The starting design is a helical minibinder of 82 residues, set against the strands and loops of an archaeal homolog of the translation factor SUI1.

Starting design: SNNPSPAEMRRIIVDMTQDFGEDDAERVLRRLRSPRQRRLYERLWQLAEQDRVSEMRRIARQMSEDDLRVIMDVSVRVWDDN

Target: MSEICPVCGLPKDICVCQEIVKEQQNVRVRNETRAYGKTVTIVEGIDSNDIDINALAKELKTICACGGTAKNSIITLQGEHKKQVKEILVAKGYNPEVI

Folding the sequences together gives this model.
Amino acid sequence: MSEICPVCGLPKDICVCQEIVKEQQNVRVRNETRAYGKTVTIVEGIDSNDIDINALAKELKTICACGGTAKNSIITLQGEHKKQVKEILVAKGYNPEVI
Amino acid sequence: SNNPSPAEMRRIIVDMTQDFGEDDAERVLRRLRSPRQRRLYERLWQLAEQDRVSEMRRIARQMSEDDLRVIMDVSVRVWDDN
Repeated sequence: MSEICPVCGLPKDICVCQEIVKEQQNVRVRNETRAYGKTVTIVEGIDSNDIDINALAKELKTICACGGTAKNSIITLQGEHKKQVKEILVAKGYNPEVI
Repeated sequence: SNNPSPAEMRRIIVDMTQDFGEDDAERVLRRLRSPRQRRLYERLWQLAEQDRVSEMRRIARQMSEDDLRVIMDVSVRVWDDN
């Protein structure tokens, strides 16, 4: 018998709990201005108890080909990536709001 | 107008370092040839990871103008190369 999801009791290979958790996140994506004329993309509203925010940040940095960091449950990406980040997050099962 | 003052250079360094991840910081360190400049930057980045911004500002105020300019130029290059 394969591993059983402790939340729903189904085998983990058919469990959809993570997809449900992602849809429930109140994810917001916005740009913010920094010194020296630079811009960052801020991804916030992710509950780090439910979502591995460091893994998500790494994926976003790879796909957007940019630097950045994740701390205090906020992902900061270097540059203007609002549109691409929204598309990536939707493809991953999130429902982001672009501000 | 694009030749920032020492005060502006300190602000730029602190802001950029706060937005850098470990891979970004490593790229900055590889470009710094002075062991003193590497130690200064390592400390700034460690403080940024801990969100200790007031201590970052204190270190930046003690930096020479030459150190500010080199570290800022390298940081901007790492940012622009991403």

The binder's first helix runs past target R34, A35 and Y36, the following loop and second helix meet target G68 and K61, and the fifth helix rests on target Y36, K38 and V40. All structures and effects on binding here are computed estimates, not measurements. Substitutions are always in the binder, and each mutant is built on and compared with the best design so far.

## F20M+I59V

What does F20M+I59V do to the complex? It is predicted to strengthen it, and both substitutions are kept. Loop residue F20 lay against target Q78, whereas methionine only grazes target G68, T69 and Q78. Position 59, in the fourth helix, makes no lasting contact, and binder M16 leaves target K38. These contacts do not explain the gain.

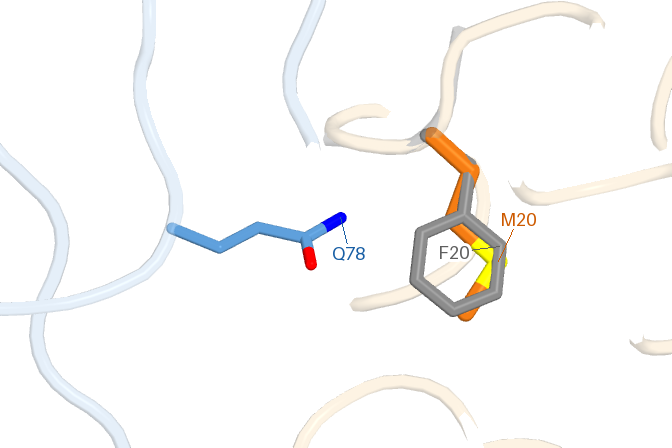
F20M beside target Q78, with the old side chain gray, the new one orange and the target blue. The close-ups each come from a single predicted structure, whose polar contacts are dashed; the text goes by what most predictions agree on, which may be fewer bonds.

## D15M+V76D

Would D15M+V76D be worth keeping? Not especially, as predicted binding barely changes. In the first helix, M15 rests on target R34 and A35 but loses aspartate's hydrogen bond to the A35 backbone. In the fifth, D76 stays against target Y36 and adds a salt bridge to target K38. Loss and gain may cancel.

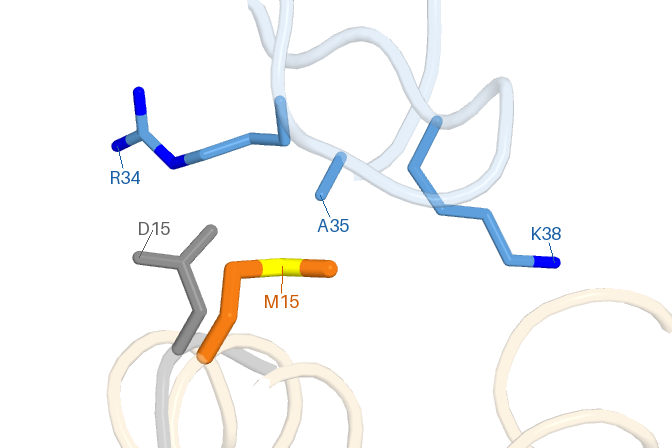
D15M with target R34, A35 and K38.

## M20F+D24Q

Is M20F+D24Q bad news for binding? The prediction is neither good nor bad, so the mutant is set aside. Position 20 still only brushes the target. In the second helix, Q24 keeps the hydrogen bond to target Q78 but loses that to the target G68 backbone. New contacts, including binder M16 against target Y36 and K38, may compensate.

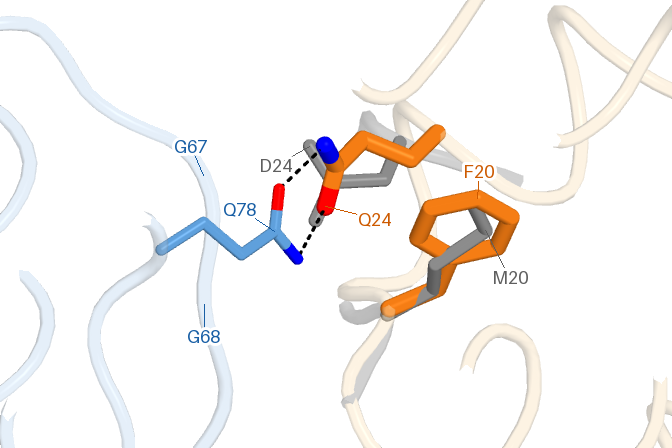
M20F+D24Q with target G67, G68 and Q78.

## D19M+A48E

Does D19M+A48E enhance binding? No, predicted binding is greatly diminished. In the first helix, M19 touches target R34 but cannot form aspartate's salt bridge. In the third, E48 trades a backbone hydrogen bond to target K71 for a salt bridge. Binder Q18, G21 and D23 also lose polar contacts, suggesting a wider disturbance.

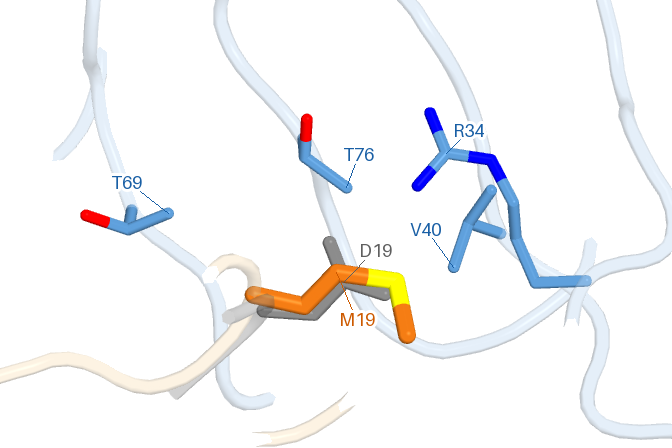
D19M with target R34, V40, T69 and T76.

## D15E+R77A

How does D15E+R77A affect the strength of the complex? Nothing notable is predicted, and it is not adopted. E15 preserves the hydrogen bond to the target A35 backbone, so a longer acid seems to fit. Position 77, in the fifth helix, has no steady partner either way. Binder D51 loses a hydrogen bond to target N72.

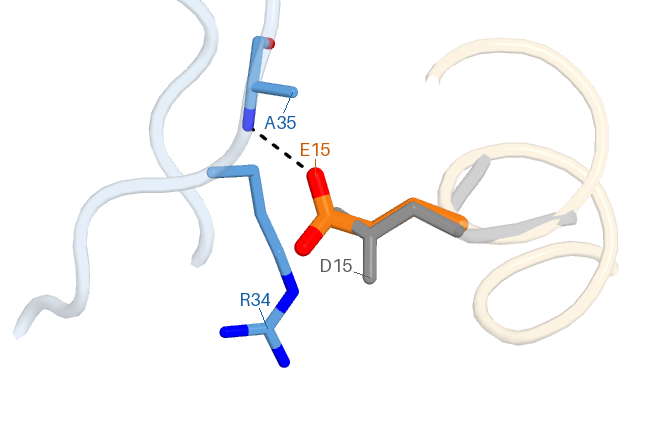
D15E with target R34 and A35.

## M20G+D23A

Would adopting M20G+D23A pay off? No, modelled binding declines sharply. Alanine removes the second helix's salt bridge to target K61, while glycine, still barely in contact, may loosen the loop. Binder D19 and D24 also lose hydrogen bonds, to target Q78 and G68 respectively. Either substitution could be responsible.

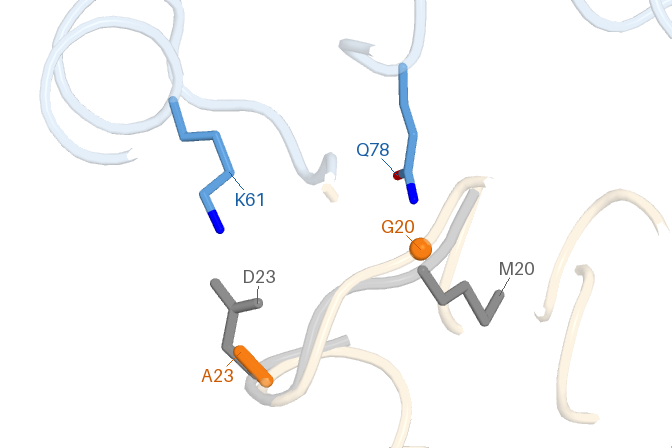
M20G+D23A with target K61 and Q78.

## M16L+S75I

Does M16L+S75I spell trouble for binding? No, the prediction is very good news, and both are carried forward. In the first helix, L16 settles against target K38, where M16 had no stable contact. Leucine plausibly suits the lysine's hydrocarbon stem. Position 75 stays off the target, though isoleucine might steady the fifth helix, so the credit cannot be assigned.

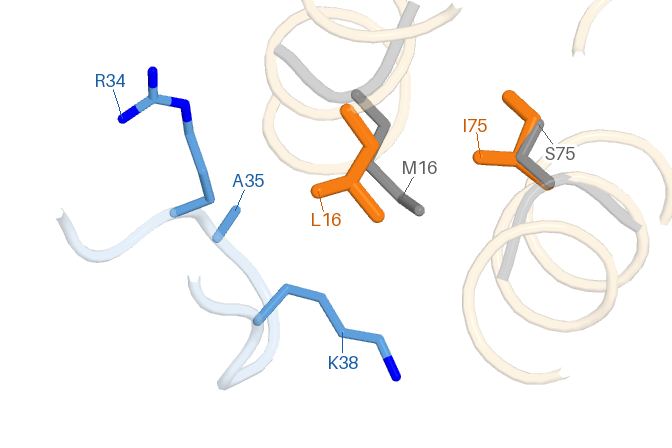
M16L+S75I with target R34, A35 and K38.

## D19E+D51S

Is binding enhanced by D19E+D51S? No, it is predicted to be much weaker. E19 keeps the salt bridge to target R34 but leaves target T76. Loop residue 51 loses its salt bridge to target K71 and its hydrogen bond to target N72. Extra length at 19, lost charge at 51, or both may be the cause.

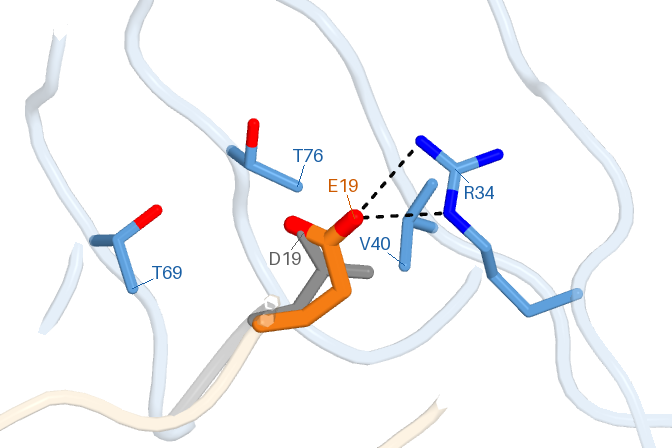
D19E with target R34, V40, T69 and T76.

## L16E+A48T

What does L16E+A48T do to the complex? It weakens it severely in the prediction. Previously L16 leaned on target K38, and the backbone of A48 bonded to target K71. The mutant cannot be placed reliably, so its contacts are unknown, but an acid near a lysine evidently guarantees no gain.

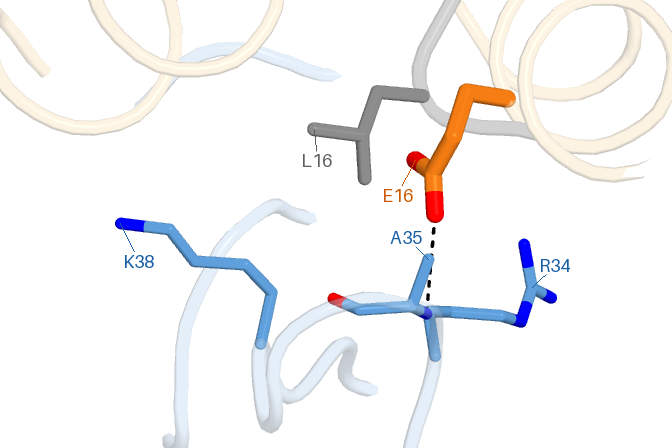
L16E with target R34, A35 and K38.

## I12K+D19H

Is I12K+D19H worth keeping? No, expected binding falls steeply. The first helix gives up both the hydrophobic side chain that met target Y36 and the acid that paired with target R34. Either loss could matter, but the modelled arrangement is too uncertain to show new contacts.

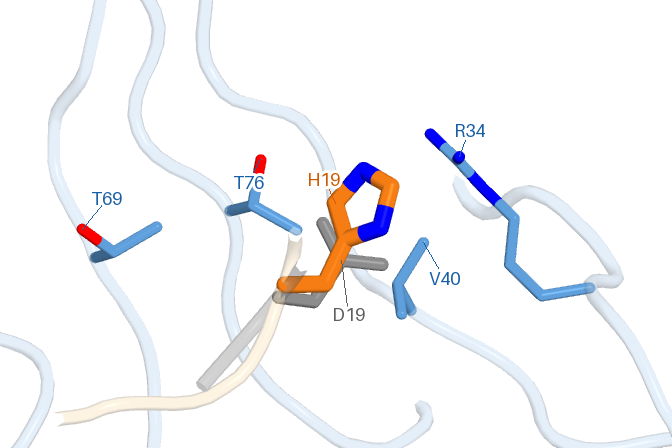
D19H with target R34, V40, T69 and T76.

## D15E+R58N

Is D15E+R58N bad news for the binder? It is neither good nor bad for predicted binding, and is left behind. E15 reproduces aspartate's contacts with target R34 and A35, again suggesting room for either acid. Position 58, in the fourth helix, has no lasting contact before or after.

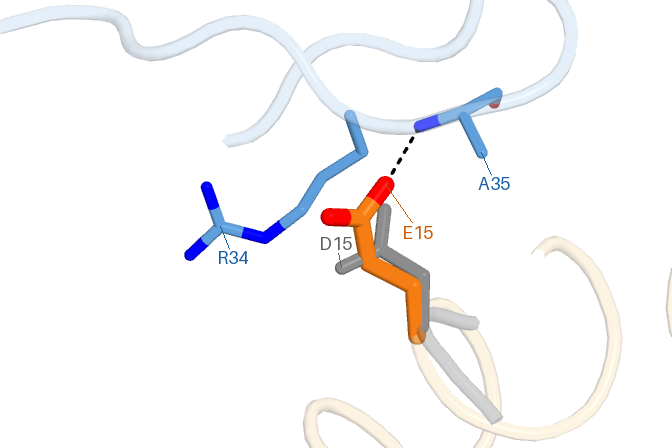
D15E with target R34 and A35.

## D19I+V76P

Does D19I+V76P improve binding? No, computed binding is far poorer. I19 retains contact with target R34, T76 and Q78 but loses the salt bridge. P76 still meets target Y36, though proline lacks a backbone NH and may distort the fifth helix.

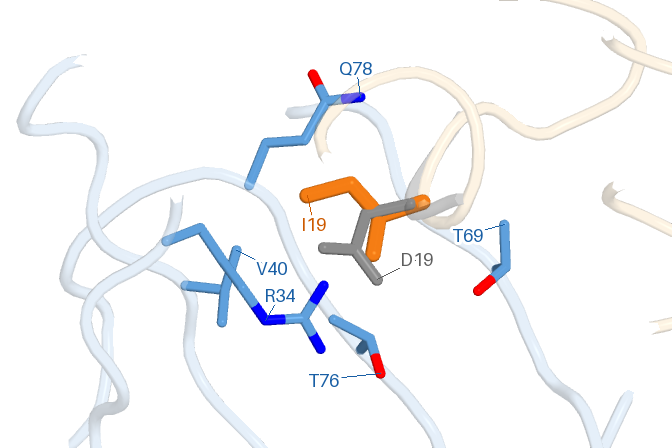
D19I with target R34, V40, T69, T76 and Q78.

## R11H+R77A

What happens to the complex with R11H+R77A? It is predicted to strengthen, and both substitutions stay. Position 11, in the first helix, only skims target A35 with either side chain, and 77 remains off the target, so contacts offer no explanation. R77A appeared earlier in a neutral mutant, which hints at R11H without isolating it.

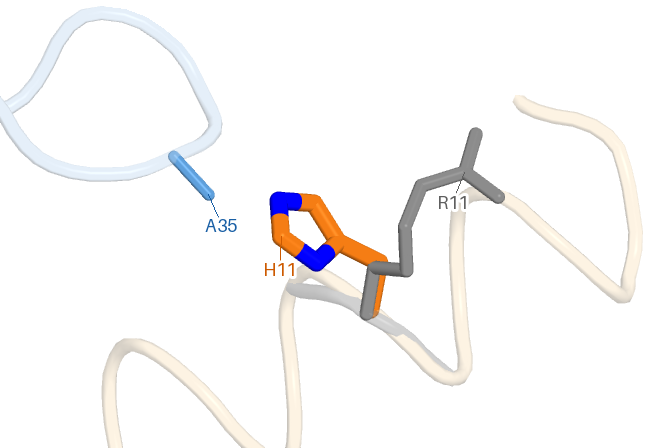
R11H with target A35.

## M20N+D24T

Would M20N+D24T be worth adopting? No, predicted binding declines greatly. Both new side chains hydrogen-bond to target Q78, but T24 and binder G21 lose their hold on the target G68 backbone, and binder D51 loses its salt bridge to target K71. The loop may no longer sit as closely.

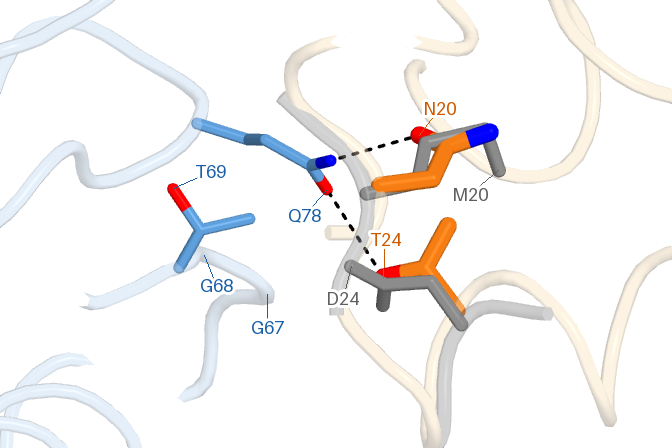
M20N+D24T with target G67, G68, T69 and Q78.

## G21N+N82S

Is G21N+N82S bad news for binding? Yes, very bad in the prediction. S82, at the binder's end, keeps asparagine's contacts with target C66 and Q78. N21 replaces glycine's backbone-to-backbone bond to target G68 with side-chain contacts, and binder D23 parts from target K61. A side chain at 21 may crowd the loop, though it is not tested alone.

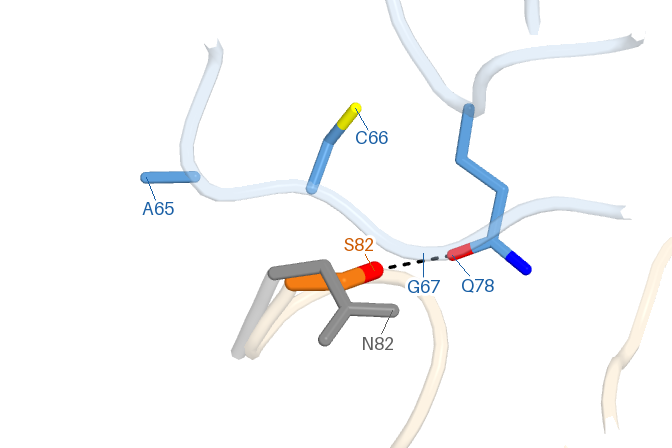
N82S with target A65, C66, G67 and Q78.

## D23W+D24T

Is binding enhanced in the D23W+D24T mutant? No, it is predicted to be greatly reduced. W23 lies against target C66 instead of pairing with target K61, and T24 keeps the bond to target Q78 but not to target G68. Binder D19, D51 and N82 lose hydrogen bonds too. Added bulk seems a poor replacement for these polar contacts.

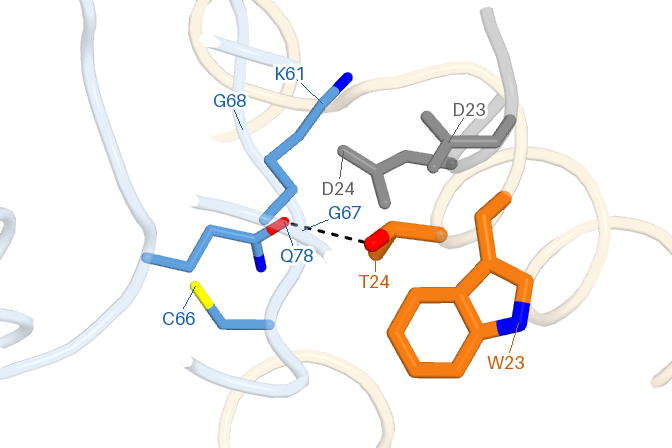
D23W+D24T with target K61, C66, G67, G68 and Q78.

## What the target asks of a binder

The best design overall carries R11H+M16L+F20M+I59V+S75I+R77A. It has a confidently modelled interface and is predicted to bind far better than the start.

Final design: SNNPSPAEMRHIIVDLTQDMGEDDAERVLRRLRSPRQRRLYERLWQLAEQDRVSEMRRVARQMSEDDLRVIMDVIVAVWDDN

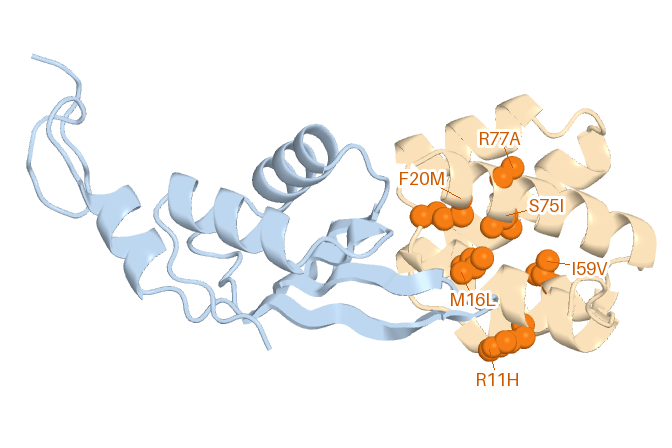
The final complex, with the target pale blue, the binder pale orange and side chains that differ from the start as orange spheres.

The predictions favor acids facing the target's basic residues: binder D19 with target R34, D23 with target K61, D51 with target K71 and the untested D80 with target K38. They also favor a hydrophobic patch, with binder I12 and V76 on target Y36, L16 on target K38, and the untested W79 across target K38, V40 and Q78. Beside the target G68 backbone, glycine at binder position 21 and aspartate at 24 appear suitable, although a mutant with glutamine at 24 is tolerated. Binder position 15 accepts either acid or methionine.

Because substitutions come in pairs, single-position lessons remain inferences. The predictions argue against replacing binder D19, even with glutamate, against removing the charge at 23 or 51, and against lysine at 12, glutamate at 16, glycine or asparagine at 20, asparagine at 21, threonine at 24 or proline at 76. They favor preserving the polar network while adjusting nearby packing and positions that make little or no contact.